# Antibody Fv variants against a PAS domain S-box protein

Target, a PAS domain S-box protein from Enterobacterales: MEITLQHFLMTLGDAVVISDVSGNITLWNAAAERLFGFTQAQALGASLDIIIPEKYRQRHWTGYGNTMHNRMTKYHASLLRVPAVKQDGSLISIAFTVALLPGIKKEDSLIVAIIRDDTANFNEHKKG

Starting Fv: VH: QITLKESGPTLVKPTQTLTLTCTFSGFSLNKYYSFFSWIRQPPGKALEWLASINVFEQELYNPSLKSRLTVTKDTSKNQVVLTMTNMDPVDTATYYCARRGRSGIEYWGQGTLVTVSS VL: DIQMTQSPSSLSTSVGDRVTITCRASQDTIRRLAWYQQKPGKAPKLLIYDASKLQSGVASRFSGSGSGTDFTFTISSLQPEDVATYFCQQSMYAPRTFGQGTKLEIK

Here is the predicted structure of the unmutated complex.
Amino acid sequence: MEITLQHFLMTLGDAVVISDVSGNITLWNAAAERLFGFTQAQALGASLDIIIPEKYRQRHWTGYGNTMHNRMTKYHASLLRVPAVKQDGSLISIAFTVALLPGIKKEDSLIVAIIRDDTANFNEHKKG
Amino acid sequence: QITLKESGPTLVKPTQTLTLTCTFSGFSLNKYYSFFSWIRQPPGKALEWLASINVFEQELYNPSLKSRLTVTKDTSKNQVVLTMTNMDPVDTATYYCARRGRSGIEYWGQGTLVTVSS
Amino acid sequence: DIQMTQSPSSLSTSVGDRVTITCRASQDTIRRLAWYQQKPGKAPKLLIYDASKLQSGVASRFSGSGSGTDFTFTISSLQPEDVATYFCQQSMYAPRTFGQGTKLEIK
Repeated sequence: MEITLQHFLMTLGDAVVISDVSGNITLWNAAAERLFGFTQAQALGASLDIIIPEKYRQRHWTGYGNTMHNRMTKYHASLLRVPAVKQDGSLISIAFTVALLPGIKKEDSLIVAIIRDDTANFNEHKKG
Repeated sequence: QITLKESGPTLVKPTQTLTLTCTFSGFSLNKYYSFFSWIRQPPGKALEWLASINVFEQELYNPSLKSRLTVTKDTSKNQVVLTMTNMDPVDTATYYCARRGRSGIEYWGQGTLVTVSS
Repeated sequence: DIQMTQSPSSLSTSVGDRVTITCRASQDTIRRLAWYQQKPGKAPKLLIYDASKLQSGVASRFSGSGSGTDFTFTISSLQPEDVATYFCQQSMYAPRTFGQGTKLEIK
């Protein structure tokens, strides 16, 4: 069986979201559709803002801009946790890692996020 | 310098299939992540986005035209190709290929006028 | 789809005048709004991005403002070379959509 990038992405349980220098979504796998509720057609070419709660957008874009400018992420595969918003407007907690794919020029760099739902774990810790 | 150039027929008869080619120079399709877009403008009317394709070969289509459009890329020729089926006189427009820069759609071809008439 | 409605559809004014063009989106919370200039027979040129940021190499007499659904494009002092059609575009939501344009002429 020949494994293609598309086949690999379709089988992953975790969401994969890739975005460009301006935060435009360039890849959105099947798990991202399930997690966030936006179809691939709705997400590709859209801003990451569609999953970022409004009050966190400025802070997110500041960090995003720093990563793209420096061509380096400070997070090193560390697990990050933030709130996110789904297509239906509901809030979830996500856990994710980020990586930078550096381009030849700064404007060609990509950020890759590997994401899973952290809502159950988040709620468990709040109770505990 | 980054340049984009559209090529293809300028006159098409109704029901025929239009094939347009965008040839890029100054960069390689495989080394840039951006969406490459086809956008048209009927005479005296607004721009209308048609289709886009990116480095991961993710394809996007205008939902109102999706059944008629196909976008592909040919990395070896540094080209992106648009196919639009069942052309009609209302499809008469200038067709542009374009790509994003850092902030928006910074690189546009000169455009090619395609007239659909019998 | 998000509809972008521009006004006015055309405008005729004098060199040196302040020009104001508006763009209204059918859904709120748009922050990815761009303004383009298109001269006859030419491809569009990006002037303003993210509603208010001036593109590199673009004259400072051009500016943009607004958020949510209501956006304004301004030329502080009209010059002869500014005769063109101007239009907005949102790129926050798919599909990306353009305003119908405002044709600017000099009296």

All structures and binding effects described here are computed predictions, and none has been measured.

## H:Y32E and H:L60V

The starting Fv is the first reference (H: and L: mark its heavy and light chains, target residues have no prefix, and each chain is numbered sequentially). H:Y32E changes a CDR-H1 residue with no stable target contact, while H:L60V shortens a CDR-H2 leucine lying against L44.

The variant scores far below the reference. It cannot be placed reliably on the target, so contacts do not explain the drop or separate the two changes.

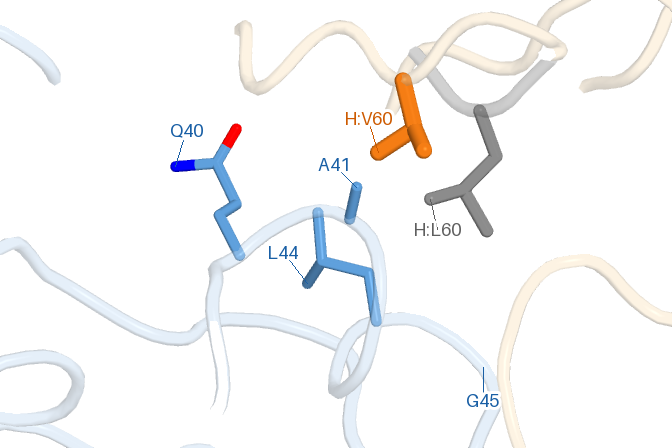
H:L60V near Q40, A41, L44 and G45, with the old side chain in gray, the new one in orange and target residues in blue. Dashes in these pictures mark polar contacts in a single prediction; the discussion ignores those that don't recur across predictions.

## H:K31F, H:N54L, H:F56L and H:Q58S

H:K31F replaces a lysine touching I104. In CDR-H2, H:N54L removes an amide hydrogen-bonded to the T26 backbone, H:F56L replaces a ring nestled among L5, I18, T26, L27 and L110, and H:Q58S shortens a residue that bonds to Q40 and touches L44.

Together they score far below the reference, leaving no dependable model of the complex. Losing polar anchors along with aromatic packing is a plausible cause, although no single change can be blamed.

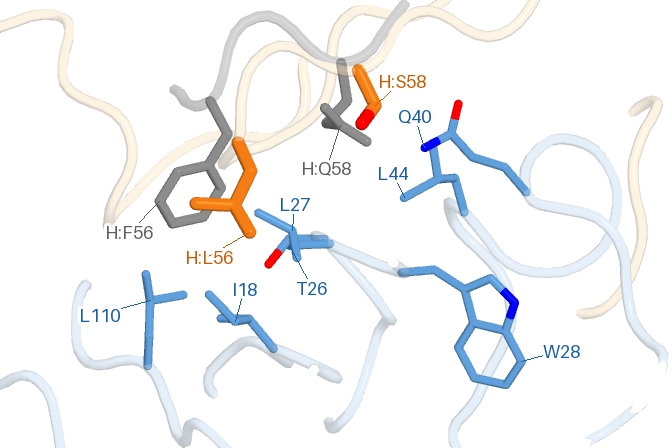
H:F56L and H:Q58S, laid onto the earlier design's pose, near I18, T26, L27, Q40, L44 and L110.

## H:F35H, H:L60W, L:M92G and L:Y93W

H:F35H alters a ring contacting T26, L44 and G45, and H:L60W enlarges another partner of L44. In CDR-L3, L:M92G replaces a methionine that touches D49 and bonds backbone to backbone with S47, while L:Y93W enlarges the ring against I50.

This combination scores below the reference. H:W60 reaches A41 and L44, bonding to the latter's backbone, and L:W93 covers F38 and I50. However, H:H35 and L:G92 only graze the target, and the S47 bond disappears, as does that between H:Q58 and Q40. These losses may outweigh what the tryptophans add.

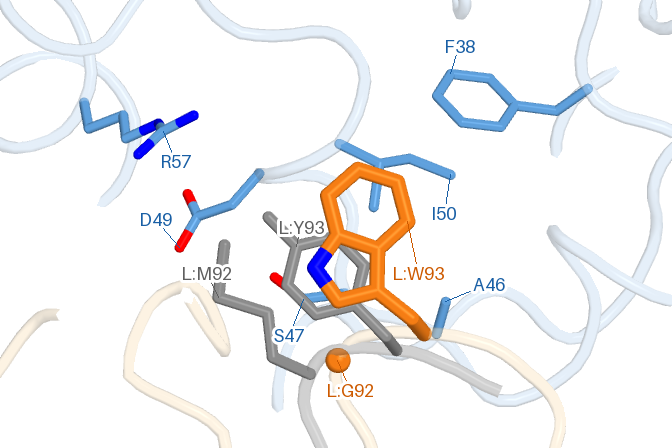
L:M92G and L:Y93W beside F38, S47, D49 and I50.

## H:F35V

H:F35V puts a short, branched side chain in place of the CDR-H1 ring on T26, L44 and G45.

This single change scores far below the reference, and the Fv's placement becomes uncertain. Since valine is also nonpolar, the site probably needs phenylalanine's reach and flat face as well as its hydrophobicity.

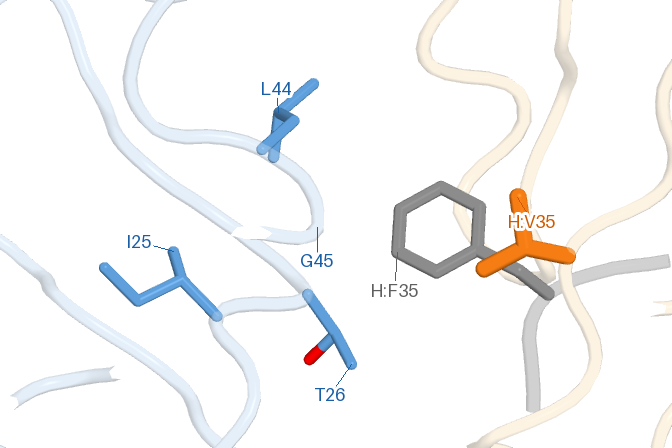
H:F35V with I25, T26, L44 and G45.

## L:I30S

L:I30S introduces a small hydroxyl side chain in CDR-L1, where isoleucine has no persistent partner on the target.

The variant scores above the reference and replaces it. L:S30 hydrogen-bonds to D49 and R57, suggesting that this charged patch suits a polar neighbor. Elsewhere, H:S34 meets D20 and L:R96 bonds to N24 in place of L:R32, while the L:R31 salt bridge to D49 and the H:Y33 contact with D108 are lost.

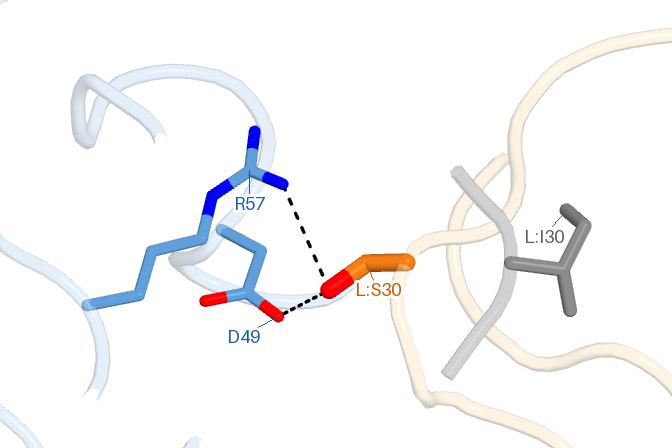
L:I30S beside D49 and R57.

## H:R99I

In the new reference, H:R99 of CDR-H3 forms a salt bridge with D108. H:R99I makes this position nonpolar.

The result scores below the reference. Isoleucine finds no lasting contact, and H:S34 lets go of D20. New packing of H:Y33 against D108 and H:R102 against V21 apparently cannot make up for removing a positive charge beside an acidic stretch.

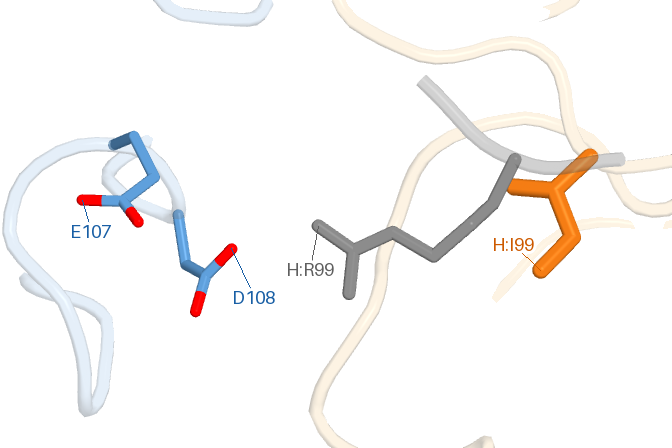
H:R99I near E107 and D108.

## H:Q58M and H:L60V

H:Q58M replaces a glutamine that here bonds to Q6 and Q40 and touches L44. H:L60V trims the nearby leucine, also on L44.

The pair scores about level with the reference and is not kept. H:M58 lies against Q6, L27 and L44, and H:V60 still reaches L44, so added packing may offset the lost hydrogen bonds. Tolerance of valine here points to H:Y32E as the likelier problem in the first variant.

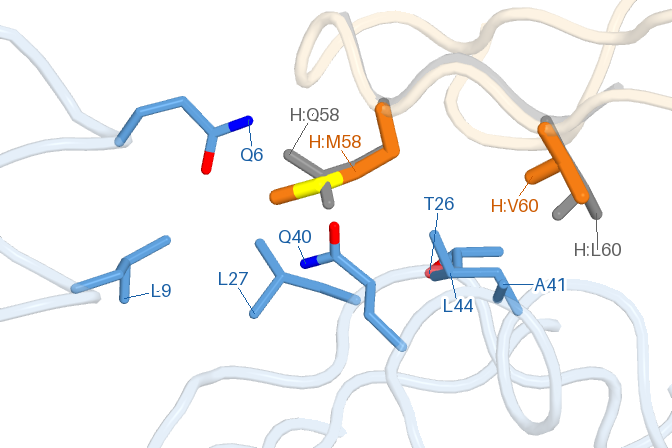
H:Q58M and H:L60V among Q6, L27, Q40 and L44.

## H:R99N and H:R100G

H:R99N replaces the arginine paired with D108. H:R100G removes the adjacent side chain, which forms a salt bridge with D20 and a hydrogen bond with S22.

The variant scores below the reference. Neither new residue holds a contact, and the links from H:S34 to D20 and H:R102 to S22 also vanish. Despite some gains elsewhere, CDR-H3 probably matches the target's acidic surface less well.

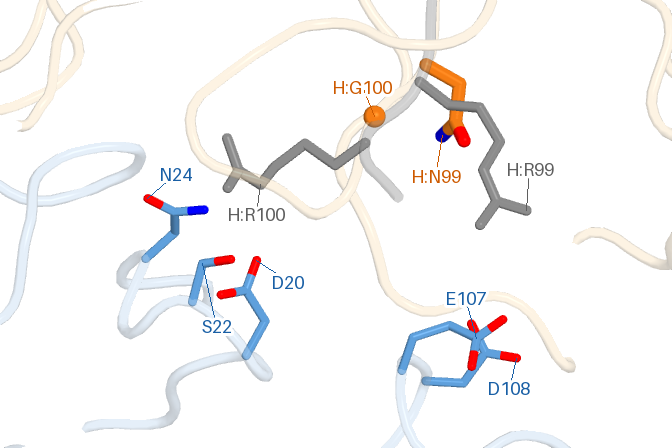
H:R99N and H:R100G with D20, S22, E107 and D108.

## H:Y33R and L:R32F

H:Y33R places a charge where tyrosine rests on L110. L:R32F removes one from CDR-L1, where arginine touches S47 and W61 and pairs with D49.

Jointly, the changes score below the reference. H:R33 still meets L110, and L:F32 contacts S47, D49 and W61, but the salt bridge is gone, along with the L:R96 bond to N24. The missing charge pair is a likely contributor, though H:Y33R may also matter.

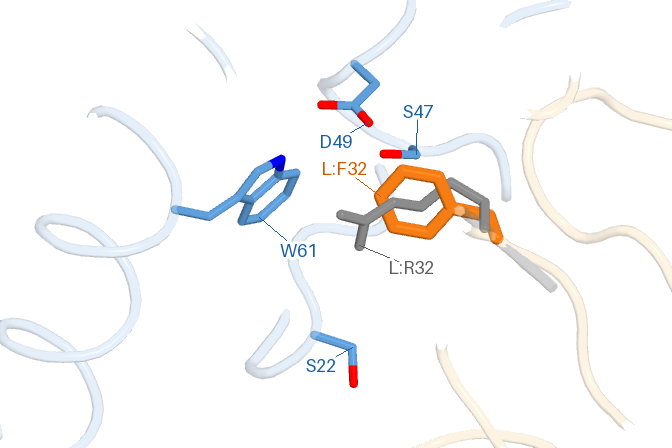
L:R32F beside S22, S47, D49 and W61.

## L:R32M

L:R32M exchanges the same arginine, the partner of S47, D49 and W61, for a flexible, uncharged side chain.

Methionine scores below the reference and retains only the S47 contact. Both nonpolar replacements give up the D49 salt bridge, which supports a preference for positive charge here.

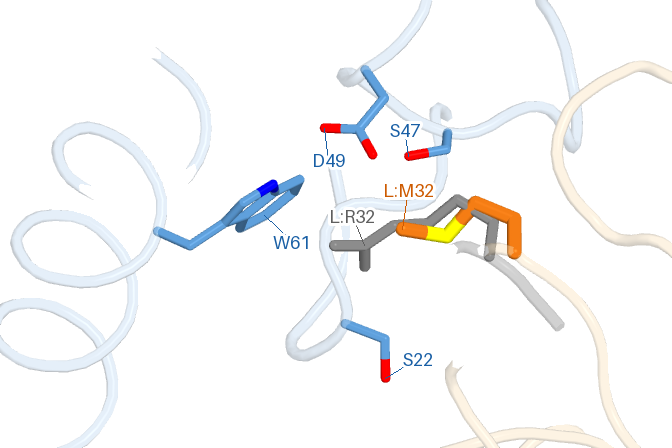
L:R32M beside S22, S47, D49 and W61.

## H:Y33F and H:R102L

H:Y33F takes the hydroxyl off the ring against L110. H:R102L replaces a CDR-H3 arginine that touches E107 and bonds through its backbone to S22.

Scoring above the reference, this variant is carried forward. H:F33 stays on L110, H:L102 contacts V21 and E107 without the S22 bond, and H:R100 gains packing against D20. Better nonpolar cover for V21 or L110 could account for the gain, but neither change is tested alone.

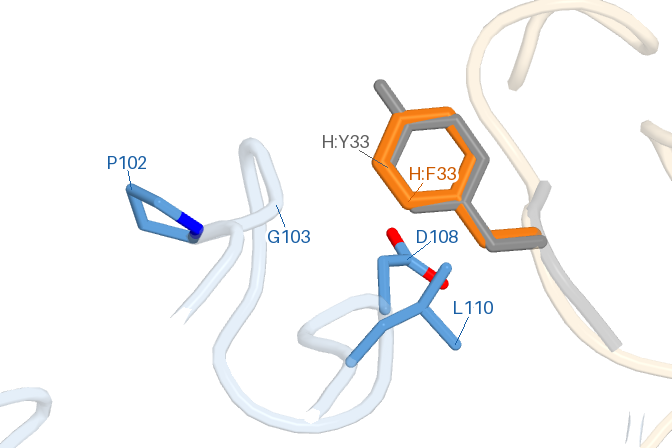
H:Y33F near P102, G103, D108 and L110.

## L:M92A

L:M92A cuts back a methionine whose side chain lies across D49 and I50 and whose backbone bonds to that of S47.

With alanine, the Fv scores below the reference. The backbone bond survives and L:R32 gains bonds to S22 and S47, but the methionine's packing is lost, as are the bonds from L:S30 to D49 and L:R96 to N24. Side-chain bulk thus seems useful here, consistent with the earlier glycine variant.

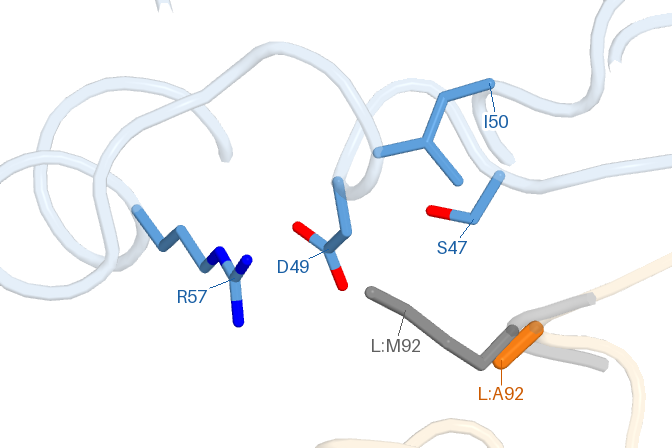
L:M92A with S47, D49, I50 and R57.

## H:F35S, H:L60F, H:R100L and L:R96T

H:F35S removes the ring on T26 and L44, while H:L60F puts a ring at another L44 contact. H:R100L replaces the arginine engaging D20 and S22, and L:R96T the one bonded to N24.

The set scores far below the reference and yields no trustworthy binding geometry. The drop seen with H:F35V makes H:F35S a suspect, and losing the D20 salt bridge may add to the cost.

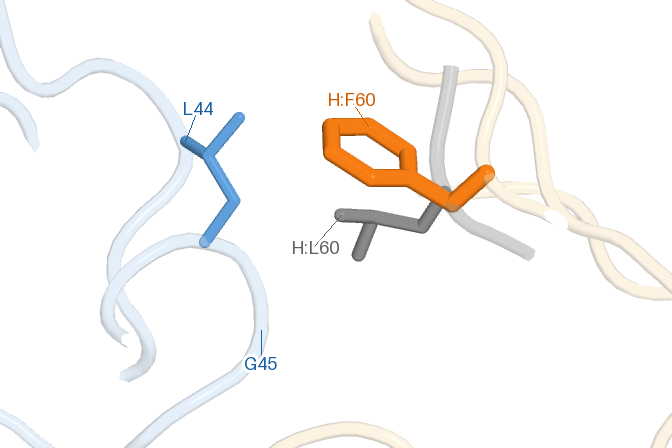
H:L60F beside L44 and G45.

## H:E57D, H:Q58M, H:L60V and L:A94S

H:E57D shortens a CDR-H2 residue with no regular target contact. H:Q58M and H:L60V again replace the glutamine on Q40 and L44 and the leucine on L44. L:A94S adds a hydroxyl to a CDR-L3 alanine that only brushes A41, Q42, L44 and A46.

The combination scores above the reference and takes its place. H:M58 contacts Q6, L27 and L44, H:V60 keeps L44, and L:S94 bonds to the L44 backbone. H:D57 remains unengaged, and L:R96 loses N24. Because the changes at H:58 and H:60 were neutral together earlier, the serine's bond is a reasonable explanation, although its effect is not isolated.

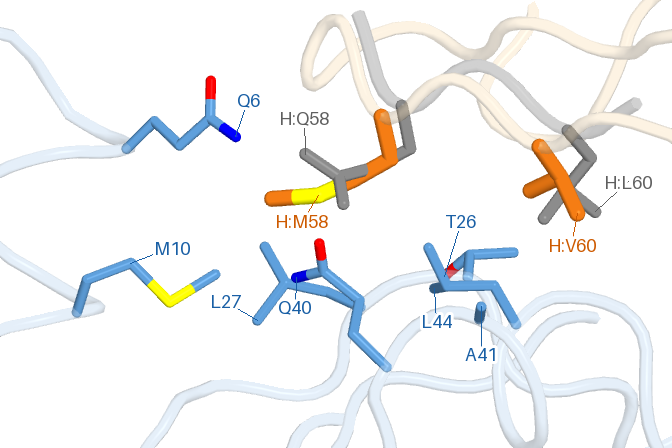
H:Q58M and H:L60V among Q6, M10, L27, Q40 and L44.

## H:K31R

H:K31R keeps the positive charge of the CDR-H1 lysine resting on I104.

The variant scores on a par with the reference, so lysine stays. Arginine also touches I104, suggesting that either side chain's aliphatic stem can serve.

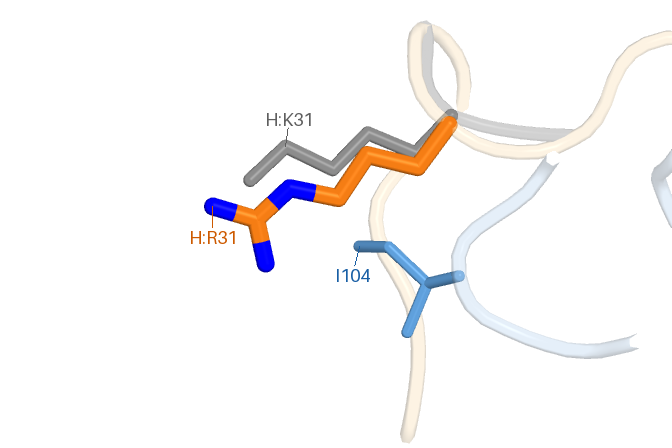
H:K31R beside I104.

## H:L102F

H:L102F puts an aromatic ring in place of a leucine that, in this reference, contacts E107.

Variant and reference score about the same, and leucine is retained. H:F102 spreads across V21, K106 and E107, but the broader contact brings no clear predicted benefit, for reasons the contacts do not reveal.

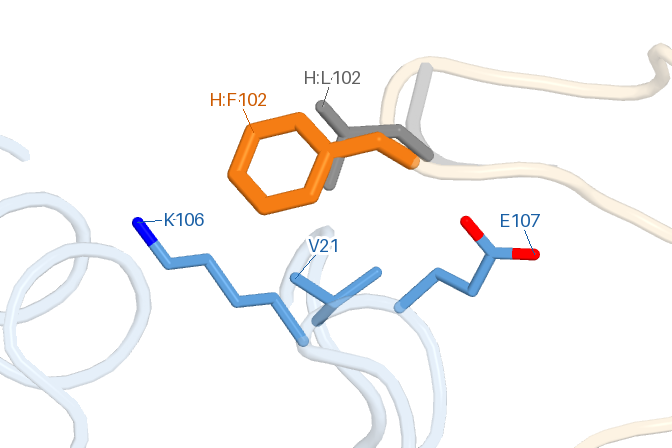
H:L102F with V21, K106 and E107.

## Combined changes and target preferences

The best design carries H:Y33F, H:E57D, H:Q58M, H:L60V, H:R102L, L:I30S and L:A94S. It scores far above the starting Fv, and its interface is predicted with confidence.

Final Fv: VH: QITLKESGPTLVKPTQTLTLTCTFSGFSLNKYFSFFSWIRQPPGKALEWLASINVFDMEVYNPSLKSRLTVTKDTSKNQVVLTMTNMDPVDTATYYCARRGLSGIEYWGQGTLVTVSS VL: DIQMTQSPSSLSTSVGDRVTITCRASQDTSRRLAWYQQKPGKAPKLLIYDASKLQSGVASRFSGSGSGTDFTFTISSLQPEDVATYFCQQSMYSPRTFGQGTKLEIK

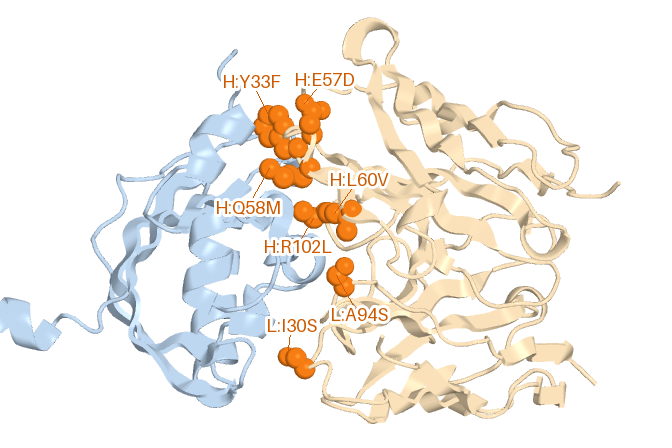
The final complex, with the target in pale blue, the Fv in pale orange and side chains that differ from the start as orange spheres.

The predictions favor a nonpolar heavy-chain core: phenylalanine at H:35 against T26 and L44, at H:56 among L5, I18, L27 and L110, and at H:33 on L110. Only H:35 is tested alone. H:N54 anchors this region to the T26 backbone, while H:M58 and H:V60 cover L44.

Around that core, they favor arginines facing acidic residues, with H:R99 near E107 and D108, H:R100 on D20 and L:R32 on D49. Small hydroxyl groups suit L:30, beside D49, and possibly L:94, beside the L44 backbone. A long side chain at L:92 covers D49 and I50. There is latitude for lysine or arginine at H:31, and for leucine or phenylalanine at H:102.

The predictions disfavor shrinking H:F35 or L:M92, neutralizing those salt-bridging arginines and, more tentatively, placing glutamate at H:32 or giving up the H:N54 and H:F56 contacts together.